Scientist: The target is a DUF2442 domain-containing protein from Devosia.

Target sequence: MPLKVTSIRTAPPFKLQVMFSDGVYGVFDAARMLGEPGSVSALRDRRYFGRVTLENGVPTWPNHFDISPDWLREEIEKQGGLVLRETRRAR

Starting nanobody: EVQLVESGGGLVQPGRSLTLSCAASGSISSNLAMGWYRQAPGKQRELVAAIVGDVPFYADSVKGRFTISRDNAKNSIYLQMNSLRPEDTALYYCARLVRVGSLEYYWGQGTQVTVSS

Modelled complex:
């Protein structure tokens, strides 16, 4: 089953709060991504960054820049920002 | 080894407040997600609130009533619980992610919160 984002909100300054289709919550710090050269430059404006929507479970901006849910999941994991909504058994 | 120690639970009347504390006894990164979970008898352990860096997250059932905070200097997180209801009665656990790739958590022993008249 493909991983999708089921809800998305922004947080200051350039963070994304996301829920994934497998029930995992995450907070992505976009600062490093926004530091890249090229087409991401529009996203460096906080008002524009906040215009993110979900297109078939994919975070997408009005200029059609988008973020793969799998890539997003891996980046949040590297940042340590994943949280389970419900847990199996306690360890 | 990281140990998590919860405190601050108790028996309170509906509408009252409690503050839960969680102190880590080992070295932990301030960048890792930490949170509070609760488990009522016969139910699954559920997330109540989490904090990632300085960004809080709340379960819908507690939004506006509970506040999570972090004190990195004390290696601690807190849960301020206001307007407590009987349905908040549960064993409350502090948790932190141990291994991101395997989604393993350290858990405390828990602190009981009982809301009853």
């Amino acid at each position: 089953m493909p991983l999708k984002v089921t809800s998305i909100r922004t947080a200051p300054p350039f963070k994304l709060q996301v829920m994934f289709s497998d029930g995992v919550y995450g907070v992505f710090d976009a600062a490093r991504m926004l530091g890249e050269p090229g087409s991401v430059s529009a996203l460096r404006d906080r008002r524009y960054f906040g215009r993110v929507t979900l297109e078939n479970g994919v975070p997408t901006w009005p200029n059609h820049f988008d973020i793969s849910p799998d890539w997003l999941r891996e980046e949040i994991e590297k940042q340590g920002g994943l949280v389970l909504r419900e847990t199996r058994r306690a360890r | 080894e990281v140990q998590l120690v919860e405190s601050g639970g108790g028996l309170v009347q509906p509408g009252r407040s409690l503050t839960l504390s969680c102190a880590a006894s080992g070295s932990i990164s301030s960048n890792l997600a930490m949170g509070w979970y609760r488990q009522a008898p016969g139910k699954q352990r559920e997330l109540v609130a989490a904090i990632v860096g300085d960004v809080p997250f709340y379960a819908d059932s507690v939004k506006g009533r509970f506040t999570i905070s972090r004190d990195n200097a004390k290696n601690s997180i807190y849960l301020q619980m206001n307007s407590l209801r009987p349905e908040d009665t549960a064993l409350y656990y502090c948790a932190r992610l141990v291994r991101v790739g395997s989604l393993e958590y350290y858990w405390g022993q828990g602190t009981q919160v009982t809301v009853s008249s």

Colleague: Every structure and change in binding here is computed rather than measured.

Scientist: In round one, what does A50->I in the binder do to complex formation?

Colleague: It is predicted to be strongly disfavoured. A50 in CDR2 rests against target V83, and the variant cannot be placed reliably. There is probably too little room for isoleucine.

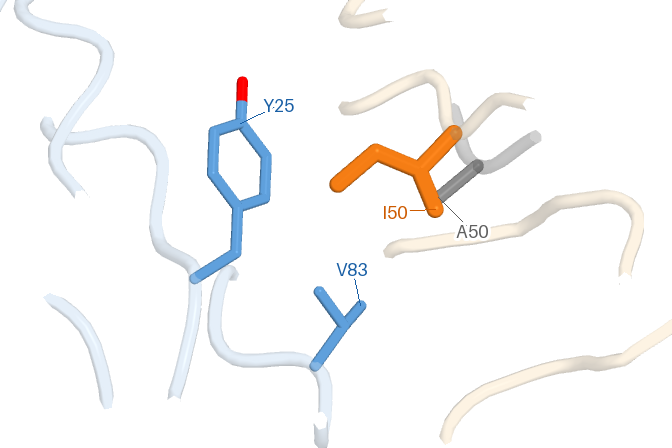
A50->I near target Y25 and V83, with the old side chain gray, the new one orange and target residues blue. Only one of the repeated predictions is pictured each time, with dashes for its possible hydrogen bonds; only those that persist from model to model count as bonds in the text.

Scientist: Is binding better after V52->D + G101->H, or not?

Colleague: No, it's predicted to be far worse. V52 in CDR2 contacts target V27 and G81, while G101 in CDR3 hydrogen-bonds through its backbone to target E77. No dependable complex emerges. Burying a charge at 52 could be costly, but either replacement may be responsible.

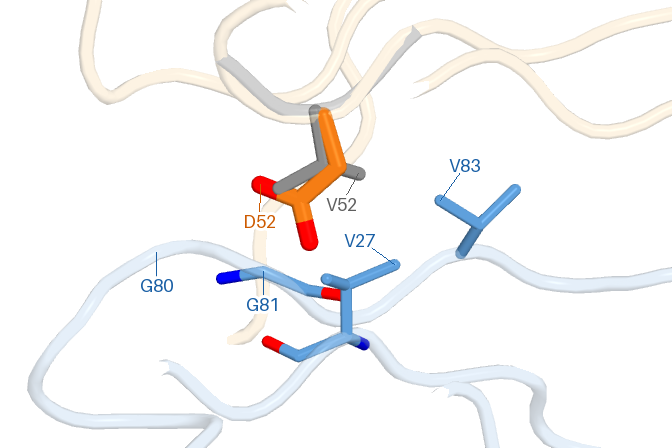
V52->D laid onto the earlier pose, near target V27 and G81.

Scientist: Up, down or flat: where does A33->Y + F57->K take binding?

Colleague: Sharply down, in the prediction. A33 in CDR1 shares a backbone hydrogen bond with target G80, and F57 in CDR2 lies against target M19 and Y25. The variant's placement is uncertain, so crowding at 33 and poorer nonpolar packing at 57 are only possibilities.

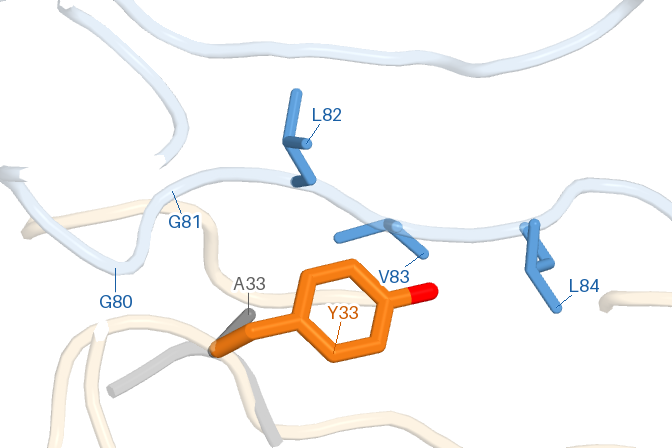
A33->Y laid onto the earlier pose, beside target G80 through L84.

Scientist: True or false: F57->W + S102->T binds less well than the running best.

Colleague: False; predicted binding improves, and this replaces the start as the running best. Tryptophan keeps target Y25 but loses M19. In CDR3, T102 grazes target E77, where serine had no lasting partner. These contacts don't clearly explain the gain.

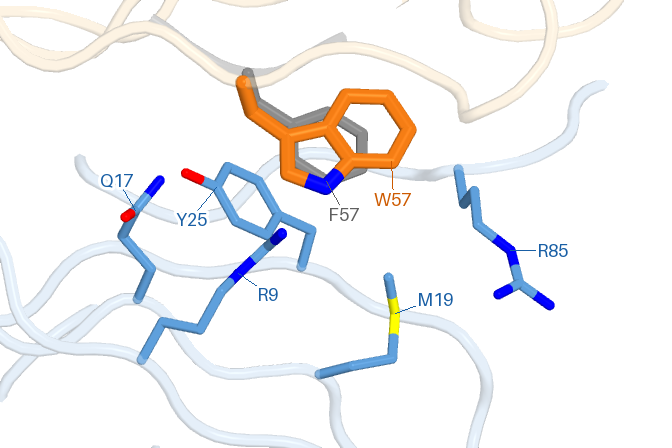
F57->W near target M19 and Y25.

Scientist: After W57->Y + L103->Y, does it bind more or less avidly?

Colleague: Apparently neither; modelled binding is about the same, so neither is kept. Y57 contacts target M19 as well as Y25. Y103 in CDR3 retains leucine's contact with target L82, adds L84 and hydrogen-bonds to R73. Extra contacts need not bring a gain.

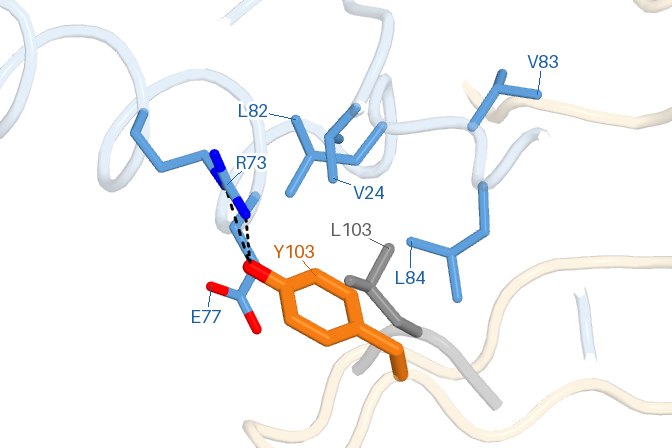
L103->Y near target R73, L82 and L84.

Scientist: W57->I: good idea or bad for binding?

Colleague: Good; predicted affinity rises greatly, giving a new running best. Tryptophan leaned on target Y25, whereas isoleucine also reaches Q17, V27 and V83. Binder Y37, L47 and V100 gain packing against target L84, Y25 and G80 respectively, though binder V55 loses target Q17. The compact, branched side chain may let the surfaces settle closer.

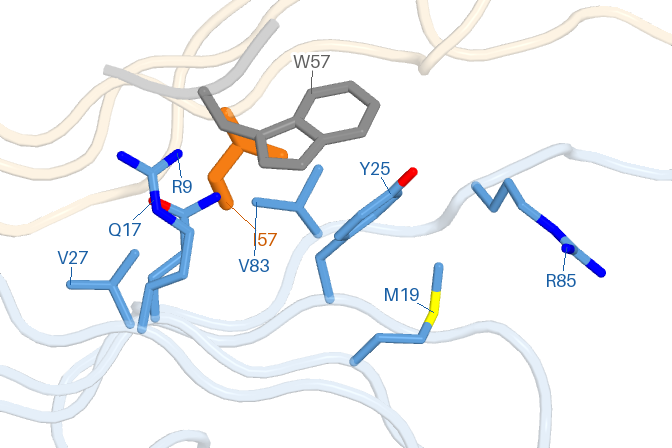
W57->I among target Q17, Y25, V27 and V83.

Scientist: What is the prediction for complex formation with L32->E + Y58->F?

Colleague: It is predicted to be disfavoured. Before and after, position 32 in CDR1 only brushes target G80, and 58 in CDR2 target Y25. The harm may be indirect: binder I57 and V100 lose target Q17 and K78 respectively, and binder G101 loses its backbone bond to target E77.

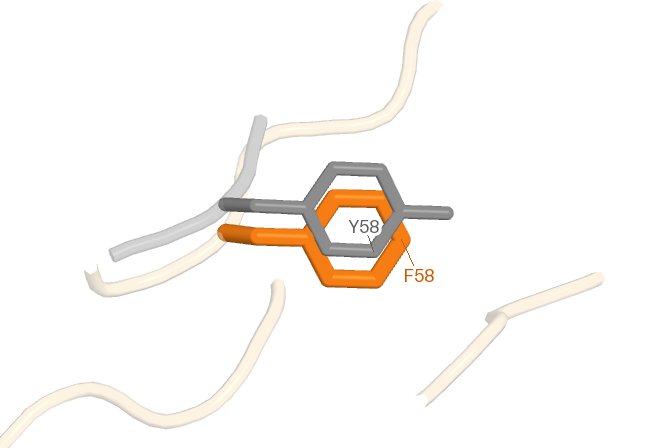
Y58->F, with no target residue close enough to draw.

Scientist: Does N31->Y + P56->D improve binding, or not?

Colleague: No, it's expected to be worse. N31 in CDR1 skims target Q79 through G81, while tyrosine finds no stable contact. Position 56 in CDR2 grazes target Q17 either way. Binder A33 and G101 lose their backbone bonds to the target, and binder L97 leaves target G80, which suggests the loops shift.

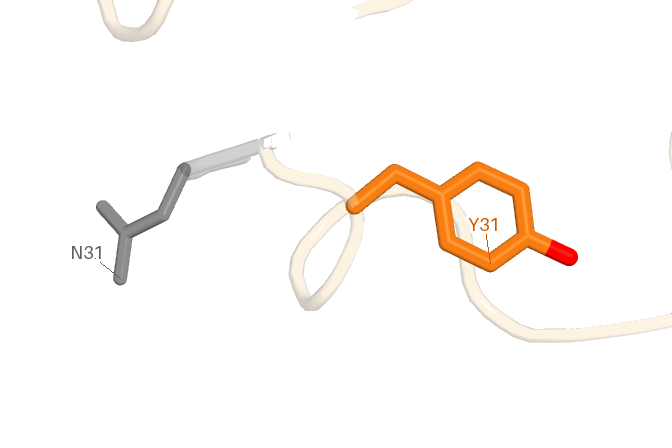
N31->Y, with the old binder laid onto the new pose and no target residue close enough to draw.

Scientist: Up, down or flat for V100->P + T102->S?

Colleague: Predicted binding goes up, and both carry forward. V100 in CDR3 sits against target K78 and G80; proline only brushes those and E77. Restoring serine at 102 removes a faint contact with target E77. The contacts don't explain the gain. Proline might stiffen the loop usefully, but its effect isn't isolated.

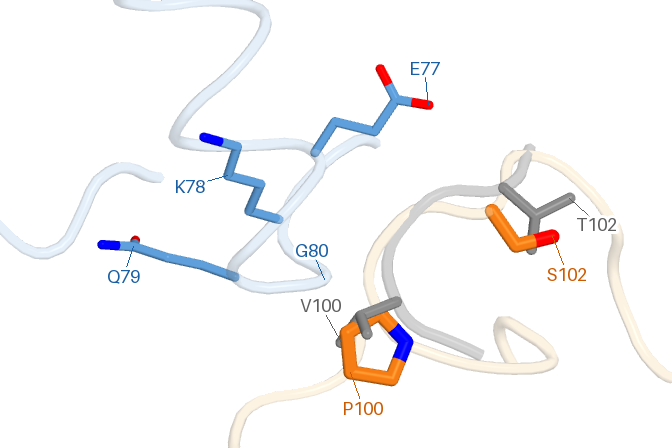
V100->P + T102->S beside target E77 through G80.

Scientist: True or false: V55->I + G101->R binds less well than the running best.

Colleague: True, by prediction. V55 in CDR2 contacts target A11 and V27, and isoleucine adds K15 and Q17. R101 rests against target E77 but lacks glycine's backbone bond to it. That loss may outweigh the added packing.

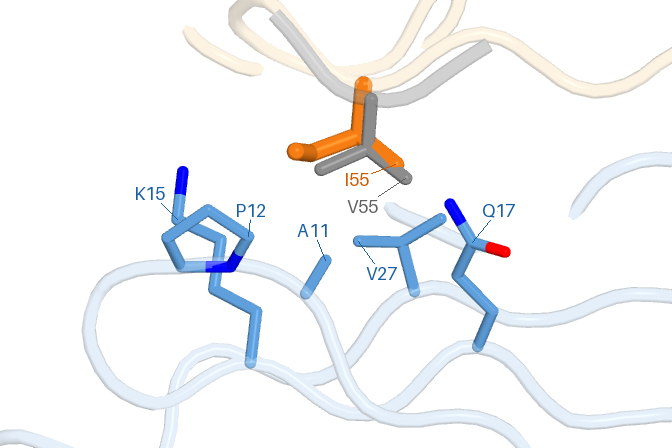
V55->I near target A11, K15, Q17 and V27.

Scientist: Does it bind more or less avidly with E104->S?

Colleague: Neither, it seems; computed binding is about level, and the running best stands. E104 in CDR3 forms salt bridges with target R89 and R91, while serine has no regular partner. Those arginines lie at the chain's end, where mobility and water may make ion pairs worth little.

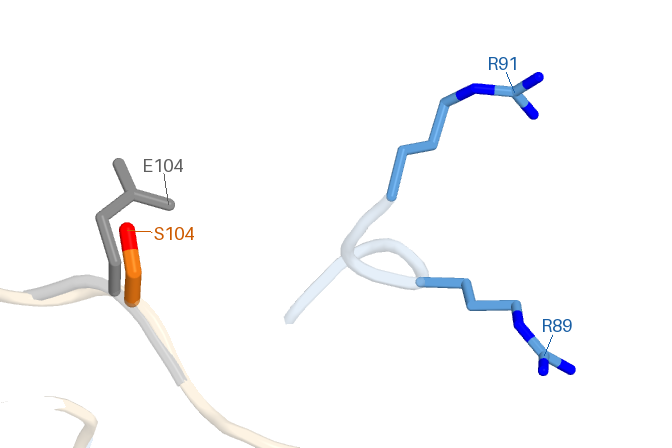
E104->S near target R89 and R91.

Scientist: And L32->H + V55->W, good idea or bad?

Colleague: Bad; predicted binding drops steeply. Histidine loses leucine's faint contacts with target Q79 and G80. Tryptophan keeps valine's contacts with target A11 and V27 and adds P12 and K15. Its bulk may fit poorly, but the contacts don't establish the cause.

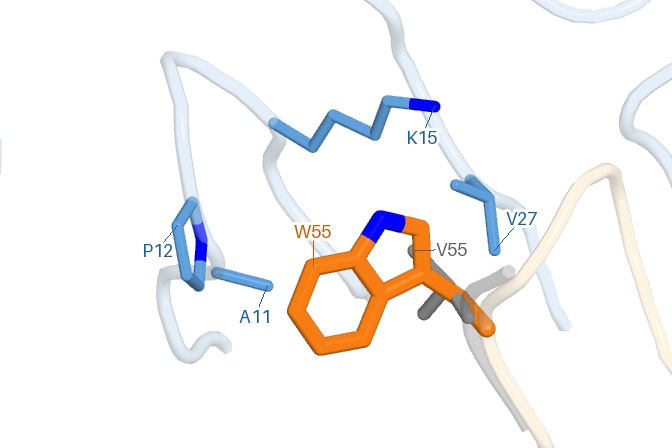
V55->W near target A11, P12, K15 and V27.

Scientist: How should V98->K + R99->G affect complex formation?

Colleague: It is predicted to be essentially unaffected, so neither is kept. V98 only grazes target R91, and K98, R99 and G99 hold no persistent contact. Binder R45 also stops packing against target T87. These CDR3 side chains seem peripheral.

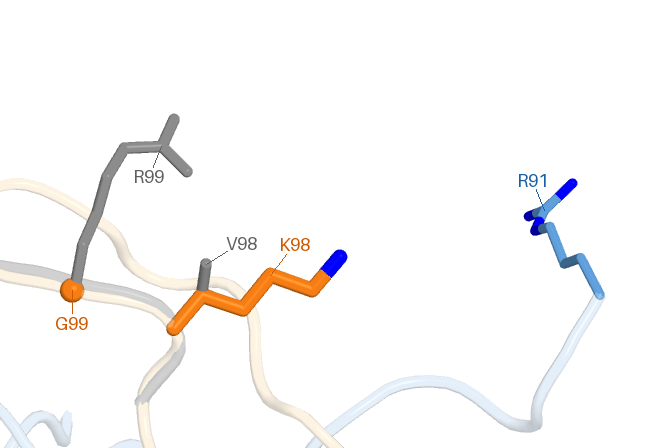
V98->K + R99->G near target R91.

Scientist: Is binding better with V52->A + E104->Q, or not?

Colleague: No, it's modelled as worse. Alanine still meets target V27 and G81, while glutamine loses the salt bridges to target R89 and R91. Target K15 trades its salt bridge with binder D54 for contacts with binder G53 and V55. Since serine is tolerated at 104, an underfilled space at 52 seems the likelier cause.

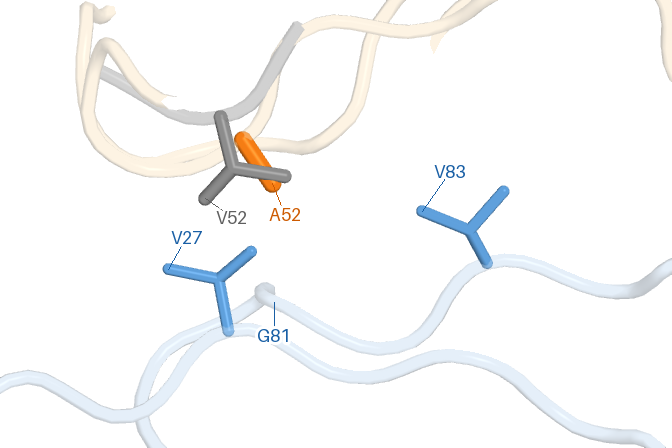
V52->A near target V27, G81 and V83.

Scientist: V52->M: up, down or flat?

Colleague: Far down in predicted binding. Methionine keeps valine's contacts with target V27 and G81, but binder L47 and I57 both lose target V83, and I57 also loses target Q17. The longer side chain probably disturbs its neighbours' packing.

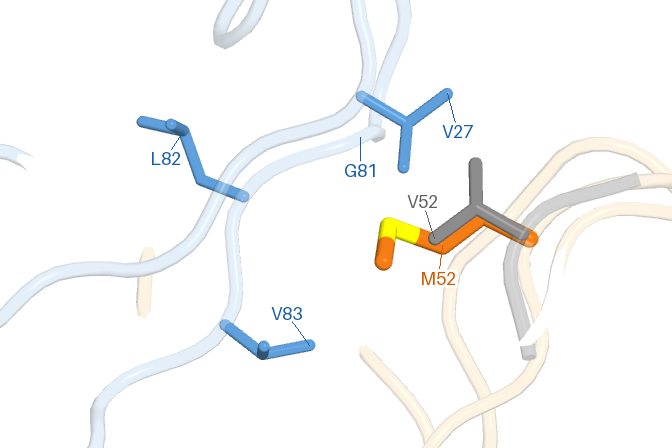
V52->M near target V27, G81 and V83.

Scientist: True or false: A33->T + E104->D binds less well than the running best.

Colleague: False; it's expected to bind about as well, and the running best stays. T33, like alanine, hydrogen-bonds to the backbone of target G80. D104 keeps the charge but loses the salt bridges, perhaps for lack of reach. Binder I57 loses target Q17 and binder Y105 loses target L84, with no evident net cost.

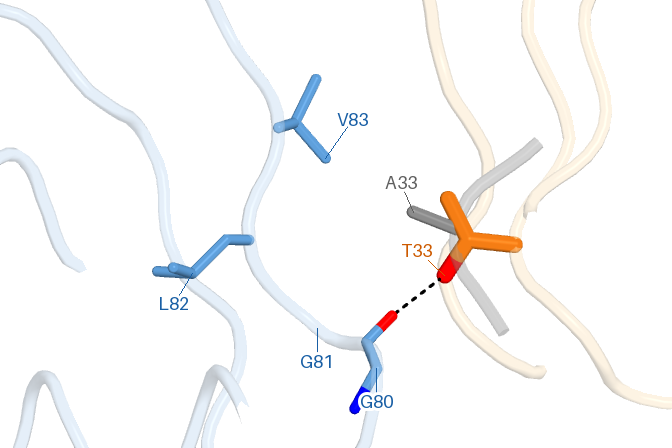
A33->T beside target G80 through V83.

Scientist: After V52->K + Y105->W, does it bind more or less avidly?

Colleague: Far less avidly, the prediction suggests, so neither is kept. V52 sits against target V27 and G81, while Y105 in CDR3 contacts target L84 and hydrogen-bonds to its backbone. The variant has no trustworthy placement. A long, charged residue at 52 is a plausible cause, though tryptophan may contribute.

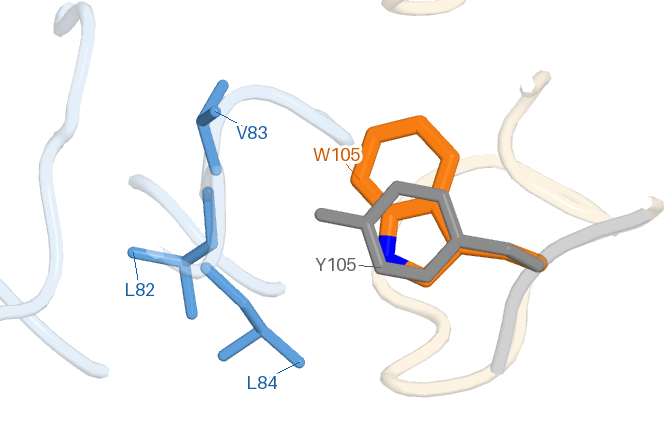
Y105->W laid onto the earlier pose, near target L82, V83 and L84.

Scientist: Which design is best overall?

Colleague: The one from round nine, predicted to bind far better than the start and differing from it by F57->I + V100->P.

Its sequence: EVQLVESGGGLVQPGRSLTLSCAASGSISSNLAMGWYRQAPGKQRELVAAIVGDVPIYADSVKGRFTISRDNAKNSIYLQMNSLRPEDTALYYCARLVRPGSLEYYWGQGTQVTVSS

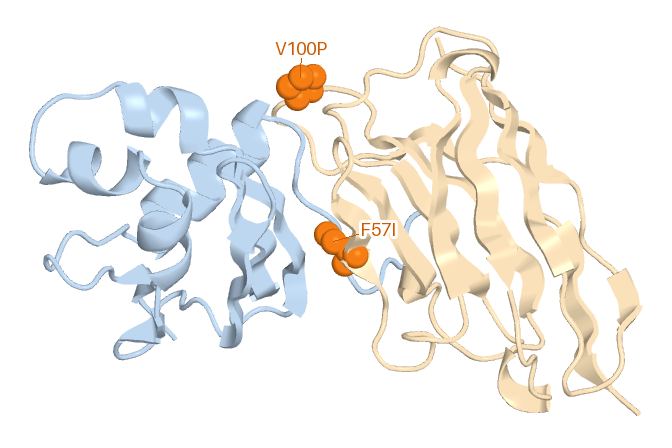
The final complex, with the target pale blue, the binder pale orange and the side chains changed by F57->I + V100->P as orange spheres.

Scientist: So what does this target want from a binder?

Colleague: The predictions favour compact nonpolar side chains against target Y25, V27 and V83, supplied by binder L47, A50, V52, V55 and I57. Isoleucine at 57 has the clearest support. Every variant replacing valine at 52 or 55 fares worse, though most carry a second replacement.

Around that patch, binder A33, R45, L47 and G101 pair backbones with target G80, T87, R85 and E77 respectively, and the binder's aromatic Y37, Y105 and W107 line the target's tail from L84 onward. In CDR3, proline at 100 together with serine at 102 is favoured, while the salt bridges from 104 appear dispensable.

The predictions argue against extra bulk at binder positions 50 and 52 and, less directly, against charge at 52 or 57 and changes that disturb the backbone bonds. They favour a close fit over simply adding contacts.